# Mutating a minibinder against a DUF4375 domain-containing protein

The target was a DUF4375 domain-containing protein from the Terrabacteria group.

Target sequence: MLVMMKRKVFDSLDDAALESACVEPTLQRLHAGISPAVKSQVLAQLTAGQKAQFMFRVLYAHLGNSVVDFYCWVSYLLAEARTWSGVKGGLRYFGDDAMLRLLEETESFLEVRNRQGDAGWRDAFPQDLDDDAELLASVSRLNATFHEIAPATLRLIGRYIRNNPGEFVQFDDAP

Starting design: MEEEIIRILARLIKRLRIFAIRNPKYRSIYSEMVGKFRIVTDIDSIDKVKKKLKELIDIMDDDDLFFFVLISGDDIEELFS

The 81-residue binder rested mainly on two helices. Helix 1 lay against target C72, W73 and Y76, with salt bridges to D69, E80 and D123. Helix 4 set hydrophobic side chains against target L30, F54, M55 and V58. All structures and effects came from computation, without experimental confirmation. Each mutant was compared with the template, the best design up to that point.

1. I18->V shortened a helix 1 residue that touched target C72, W73 and Y76. Applied to the template, it was predicted to be binding-neutral and was not kept. Valine lost C72 but held both aromatic rings, which apparently sufficed.

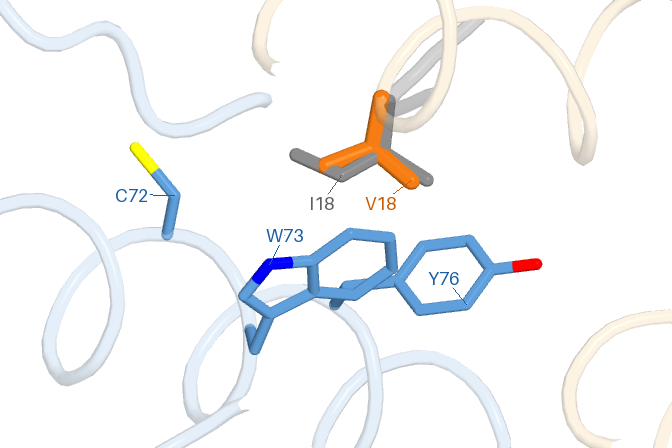
I18->V beside target C72, W73 and Y76, with the old side chain gray, the new one orange and target residues blue. The close-ups each come from a single predicted structure, whose polar contacts are dashed; the text goes by what most predictions agree on, which may be fewer bonds.

2. L65->Q replaced a helix 4 leucine lying against target K39. The mutant was modelled to bind about as tightly, and the template stood. Glutamine kept the contact and added a hydrogen bond to K39, perhaps just offsetting the lost hydrophobicity.

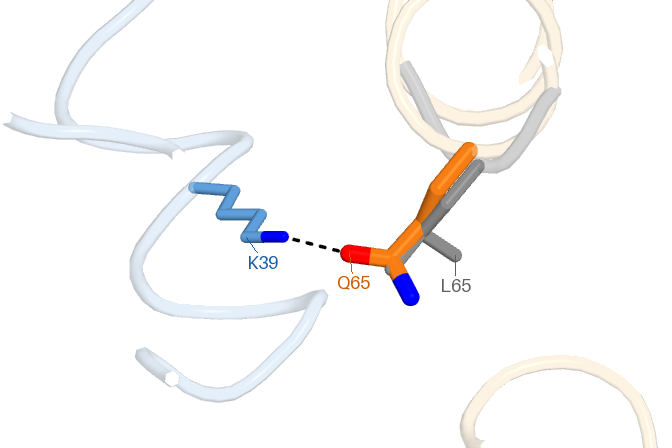
L65->Q beside target K39.

3. I21->G and F66->L were made together. In helix 1, I21 had touched target F125 and P126; in helix 4, F66 had met L27, L30, K39 and F54. With both in place, predicted binding was tighter, and this mutant became the template. Glycine made no stable contact, while L66 met target L30, F54 and V58, and binder L70 reached target L43. Leucine may have let helix 4 settle better, though neither mutation was tested alone.

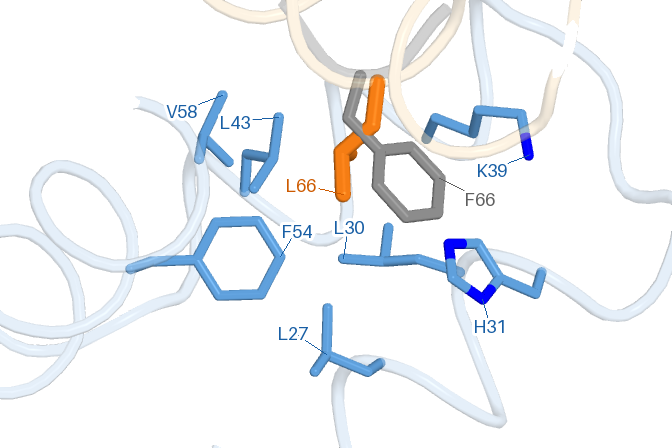
F66->L among target L27, L30, K39, F54 and V58.

4. R15->M and D63->A removed two charges. R15 had made a backbone hydrogen bond to target Y76, and D63 had grazed H31, A61 and H62. The pair strongly disfavored predicted binding and was dropped. Methionine kept the bond and lay against target Y76 and E80, while alanine only brushed H62. These contacts did not explain so large a loss.

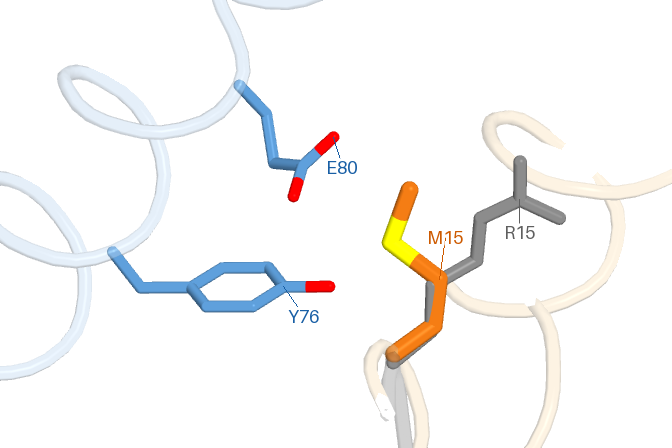
R15->M beside target Y76 and E80.

5. R22->M replaced a helix 1 arginine that formed a salt bridge with target D69 and touched C72. The mutant was computed to bind more loosely and was set aside. Methionine lay against target D69, C72 and W73 but could not pair with the acid, a possible cost in this template.

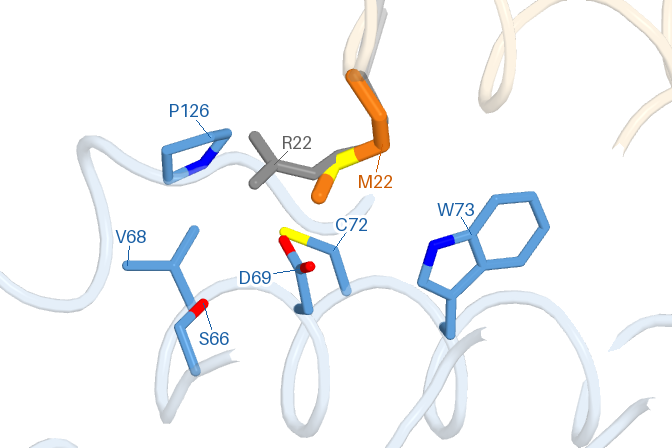
R22->M near target D69, C72 and W73.

6. I18->V returned with F67->Y. I18 had touched target C72, W73 and Y76, and F67 of helix 4 had met V58, H62, W73 and L77. With these mutations, expected binding was much weaker, and neither was kept. Valine again lost C72, while tyrosine added Y76. Because valine had been neutral in the starting design, suspicion fell on the tyrosine hydroxyl, which may have suited this largely nonpolar site poorly.

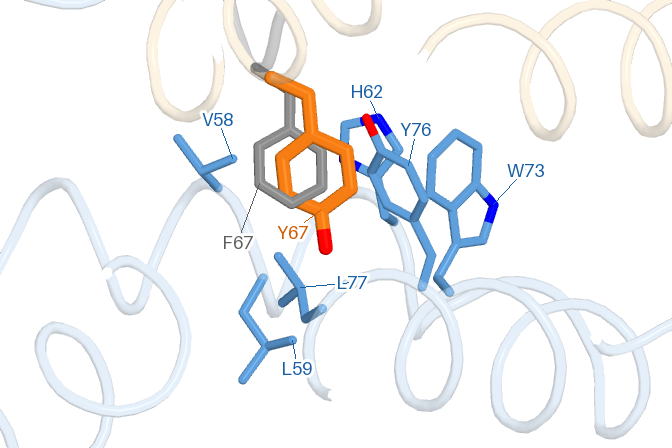
F67->Y among target V58, H62, W73, Y76 and L77.

7. R22->I and G73->D changed the arginine paired with target D69 and a helix 4 glycine that grazed target S40. Together they disfavored predicted binding and were discarded. Isoleucine touched target C72 and W73 but lost D69. Aspartate gained a salt bridge to target R82 and a backbone hydrogen bond to S40, apparently too little to compensate.

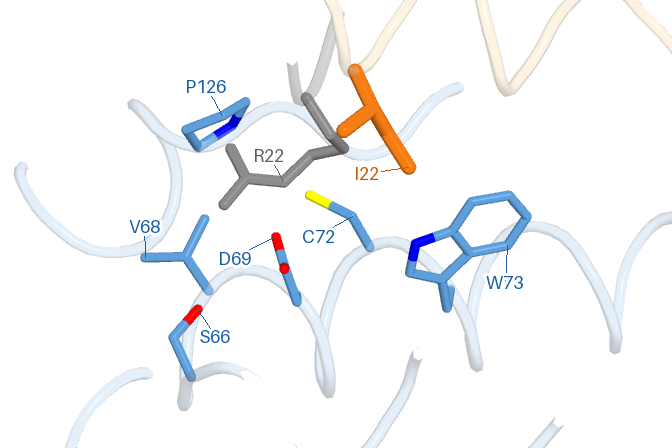
R22->I near target D69, C72 and W73.

8. F19->S and D62->S removed side chains resting on target W73 and H31, respectively. The mutant was predicted to bind far more loosely and was dropped. It could not be placed reliably on the target, so its contacts were unknown. Trimming a contact from each main helix may have left too little to fix the orientation.

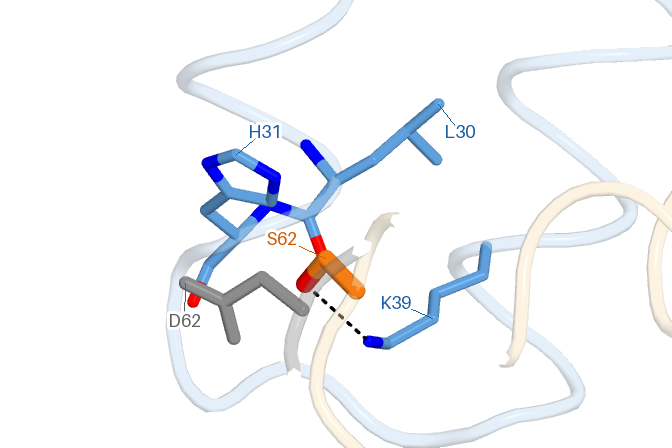
D62->S near target L30, H31 and K39.

9. L70->I altered a helix 4 residue touching target L43, M55 and V58. With isoleucine in place, modelled binding was tighter, and the mutant became the template. I70 kept M55 and V58 but lost L43, and binder R15 lost its bond to target Y76. The contacts did not explain the gain; the branched shape may simply have fitted better.

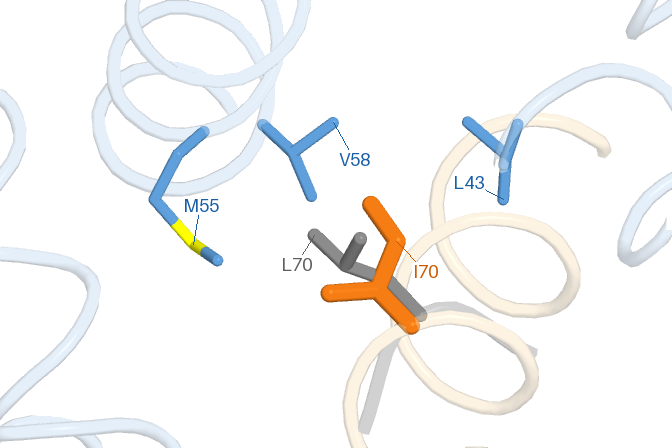
L70->I among target L43, M55 and V58.

10. R22->K exchanged the arginine that paired with target D69 and touched C72 and W73. Applied to the template, it strongly disfavored predicted binding and was not kept. Lysine retained all these contacts, including the salt bridge. Positive charge alone thus seemed insufficient, and arginine's reach or flat guanidinium group may have mattered.

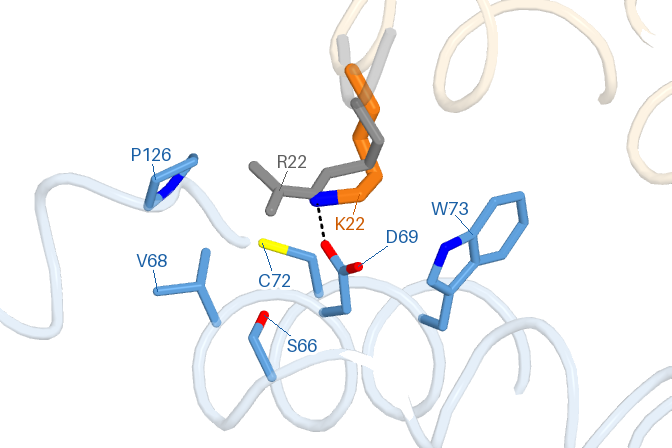
R22->K near target D69, C72 and W73.

11. I57->T and L65->E made two residues polar. I57 of helix 3 had touched target P36, and L65 had touched K39. The mutant was computed to bind more loosely, and the template stood. Threonine stayed on P36, while glutamate reached P36 and formed a salt bridge with K39. That bridge perhaps failed to repay the loss of nonpolar cover around the proline.

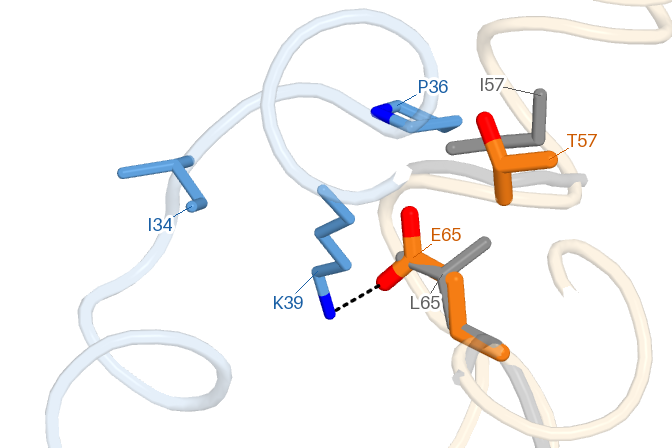
L65->E and I57->T near target P36 and K39.

12. R22->L and I70->P changed the partner of target D69 and the residue resting on target M55 and V58. With both in place, expected binding was far weaker, and the pair was dropped. Leucine touched target C72 and W73 without the salt bridge, and proline met only F54. Proline may also have distorted helix 4, since binder L66 lost target L43 and V58.

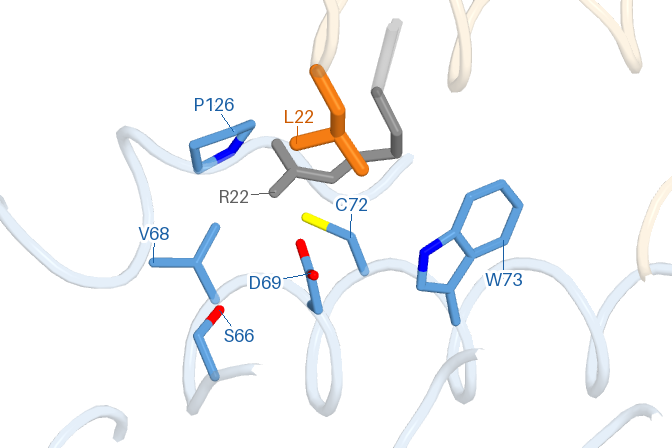
R22->L near target D69, C72 and W73.

13. F67->L and D74->E both lay in helix 4. F67 had touched target V58, H62, W73 and L77, whereas D74 had no lasting contact. The pair favored predicted binding and entered the template. Leucine kept all four partners, glutamate only brushed target S40 and R82, and binder K54 and I57 gained target P36 and K39, respectively. A smaller residue at 67 may have eased the fit, but its share could not be separated.

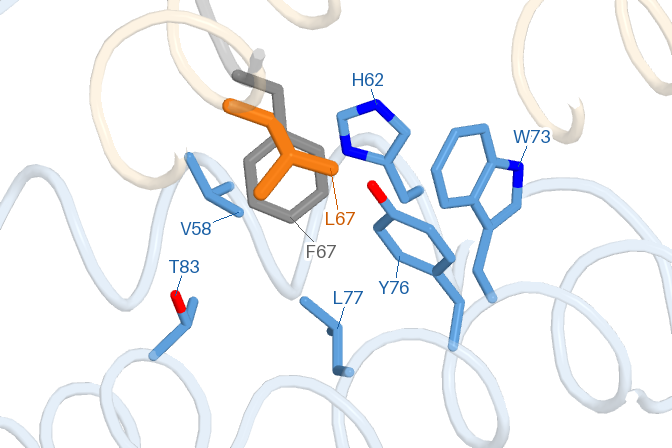
F67->L among target V58, H62, W73 and L77.

14. G73->A added a methyl group where the binder made a backbone hydrogen bond to target S40. The mutant was modelled to bind more loosely and was set aside. Alanine merely grazed S40, and binder M60 lost its backbone bond to target H31. Glycine probably allowed a closer approach.

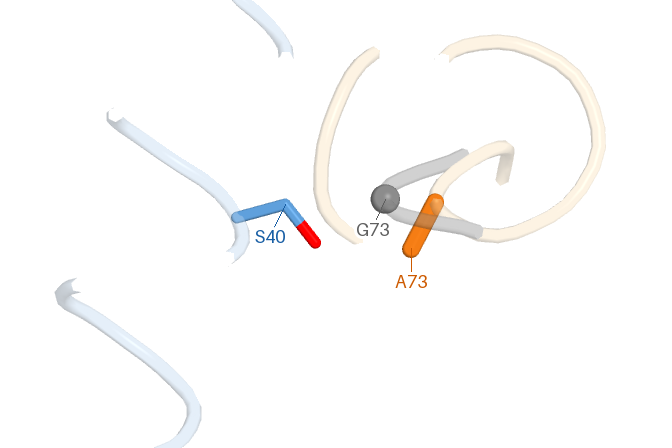
G73->A beside target S40.

15. G73->A was repeated with F80->Y. G73 had bonded to target S40, and F80 of helix 4 had rested on target P36. With both mutations, predicted binding was weaker, and neither was kept. The S40 bond again disappeared, and tyrosine found no stable partner. Alanine alone could have accounted for the decline.

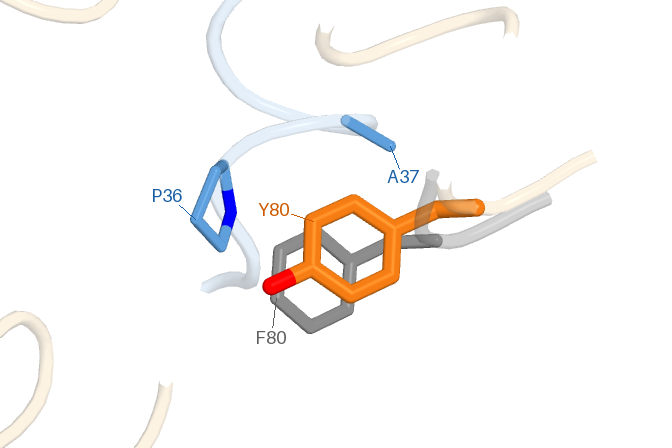
F80->Y near target P36 and A37.

16. F19->H and L67->G changed residues that both touched target W73, with L67 also meeting V58, H62 and L77. Together they disfavored computed binding and were discarded. Histidine stayed on W73, but glycine only brushed V58, and binder D63 lost a salt bridge to target R57. Emptying the hydrophobic site was a plausible cause, though histidine may have contributed.

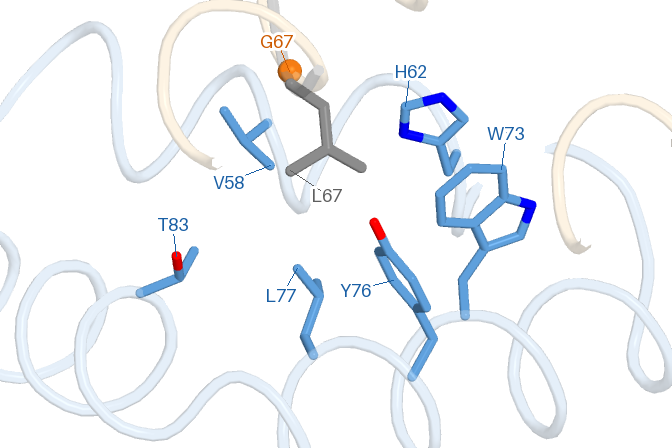
L67->G among target V58, H62, W73 and L77.

17. R22->M and F80->Y replaced the arginine paired with target D69 and the ring on target P36. The mutant was predicted to bind about as tightly, and the template stood. Methionine touched target D69, C72 and W73, and tyrosine kept P36. Since methionine had been unfavorable earlier, either the newer template or the tyrosine apparently made the salt bridge dispensable.

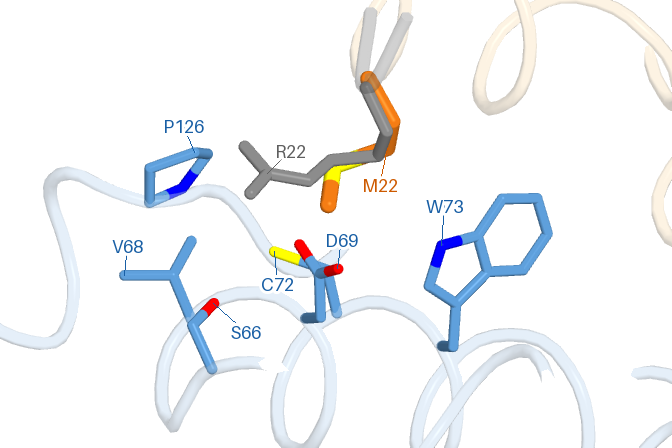
R22->M near target D69, C72 and W73.

18. I76->F enlarged a helix 4 residue resting on target P36. With phenylalanine in place, expected binding was weaker, and it was not kept. The ring still touched P36, but binder K54, I57 and M60 lost contacts with target P36, K39 and H31, respectively. Its bulk may have shifted the binder.

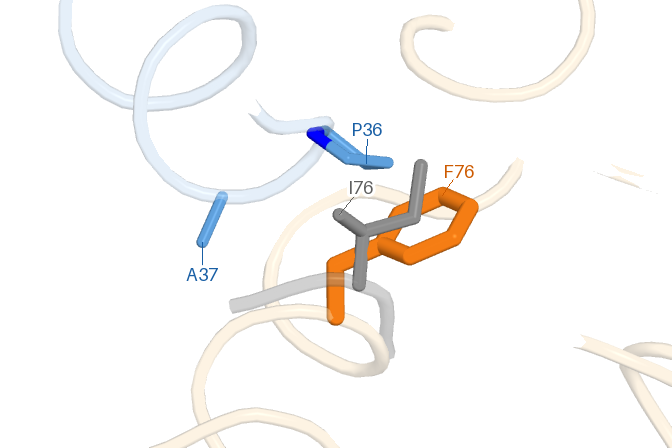
I76->F near target P36 and A37.

The best design was mutant 13, carrying I21->G, F66->L, F67->L, L70->I and D74->E. It was predicted to bind far better than the starting design, with a confidently modelled interface.

Final design: MEEEIIRILARLIKRLRIFAGRNPKYRSIYSEMVGKFRIVTDIDSIDKVKKKLKELIDIMDDDDLLLFVIISGEDIEELFS

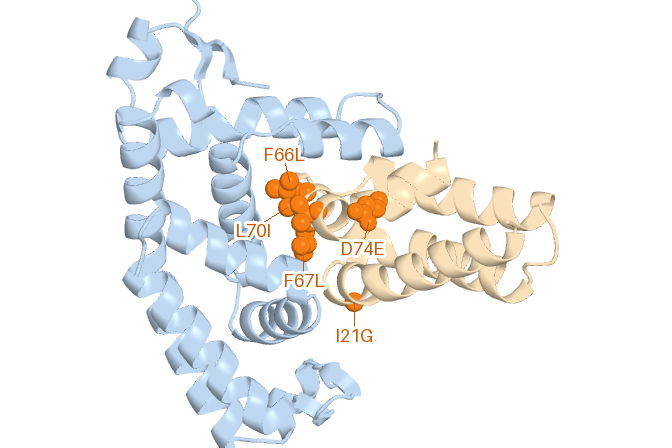
The final complex, with the target pale blue, the binder pale orange and side chains that differ from the start as orange spheres.

The predictions favored medium-sized aliphatic side chains at the center of helix 4: binder L66 against target L27, L43, F54 and V58, L67 against V58, H62, W73 and L77, and I70 against M55. Nearby, they favored glycine at 73 beside target S40 and isoleucine over phenylalanine at 76 on target P36. In helix 1, the favored designs kept nonpolar I18 and F19 on target W73. Arginine was the safest choice at 22, opposite target D69, although methionine was tolerated in one setting.

The predictions argued against lysine at 22 and alanine at 73. From paired mutations only, they also cautioned against tyrosine or glycine at 67, proline at 70, serines at 19 and 62, and removing the charges at 15 and 63. New hydrogen bonds or salt bridges did not by themselves assure a predicted gain, and fit on the target's hydrophobic surface appeared to matter more.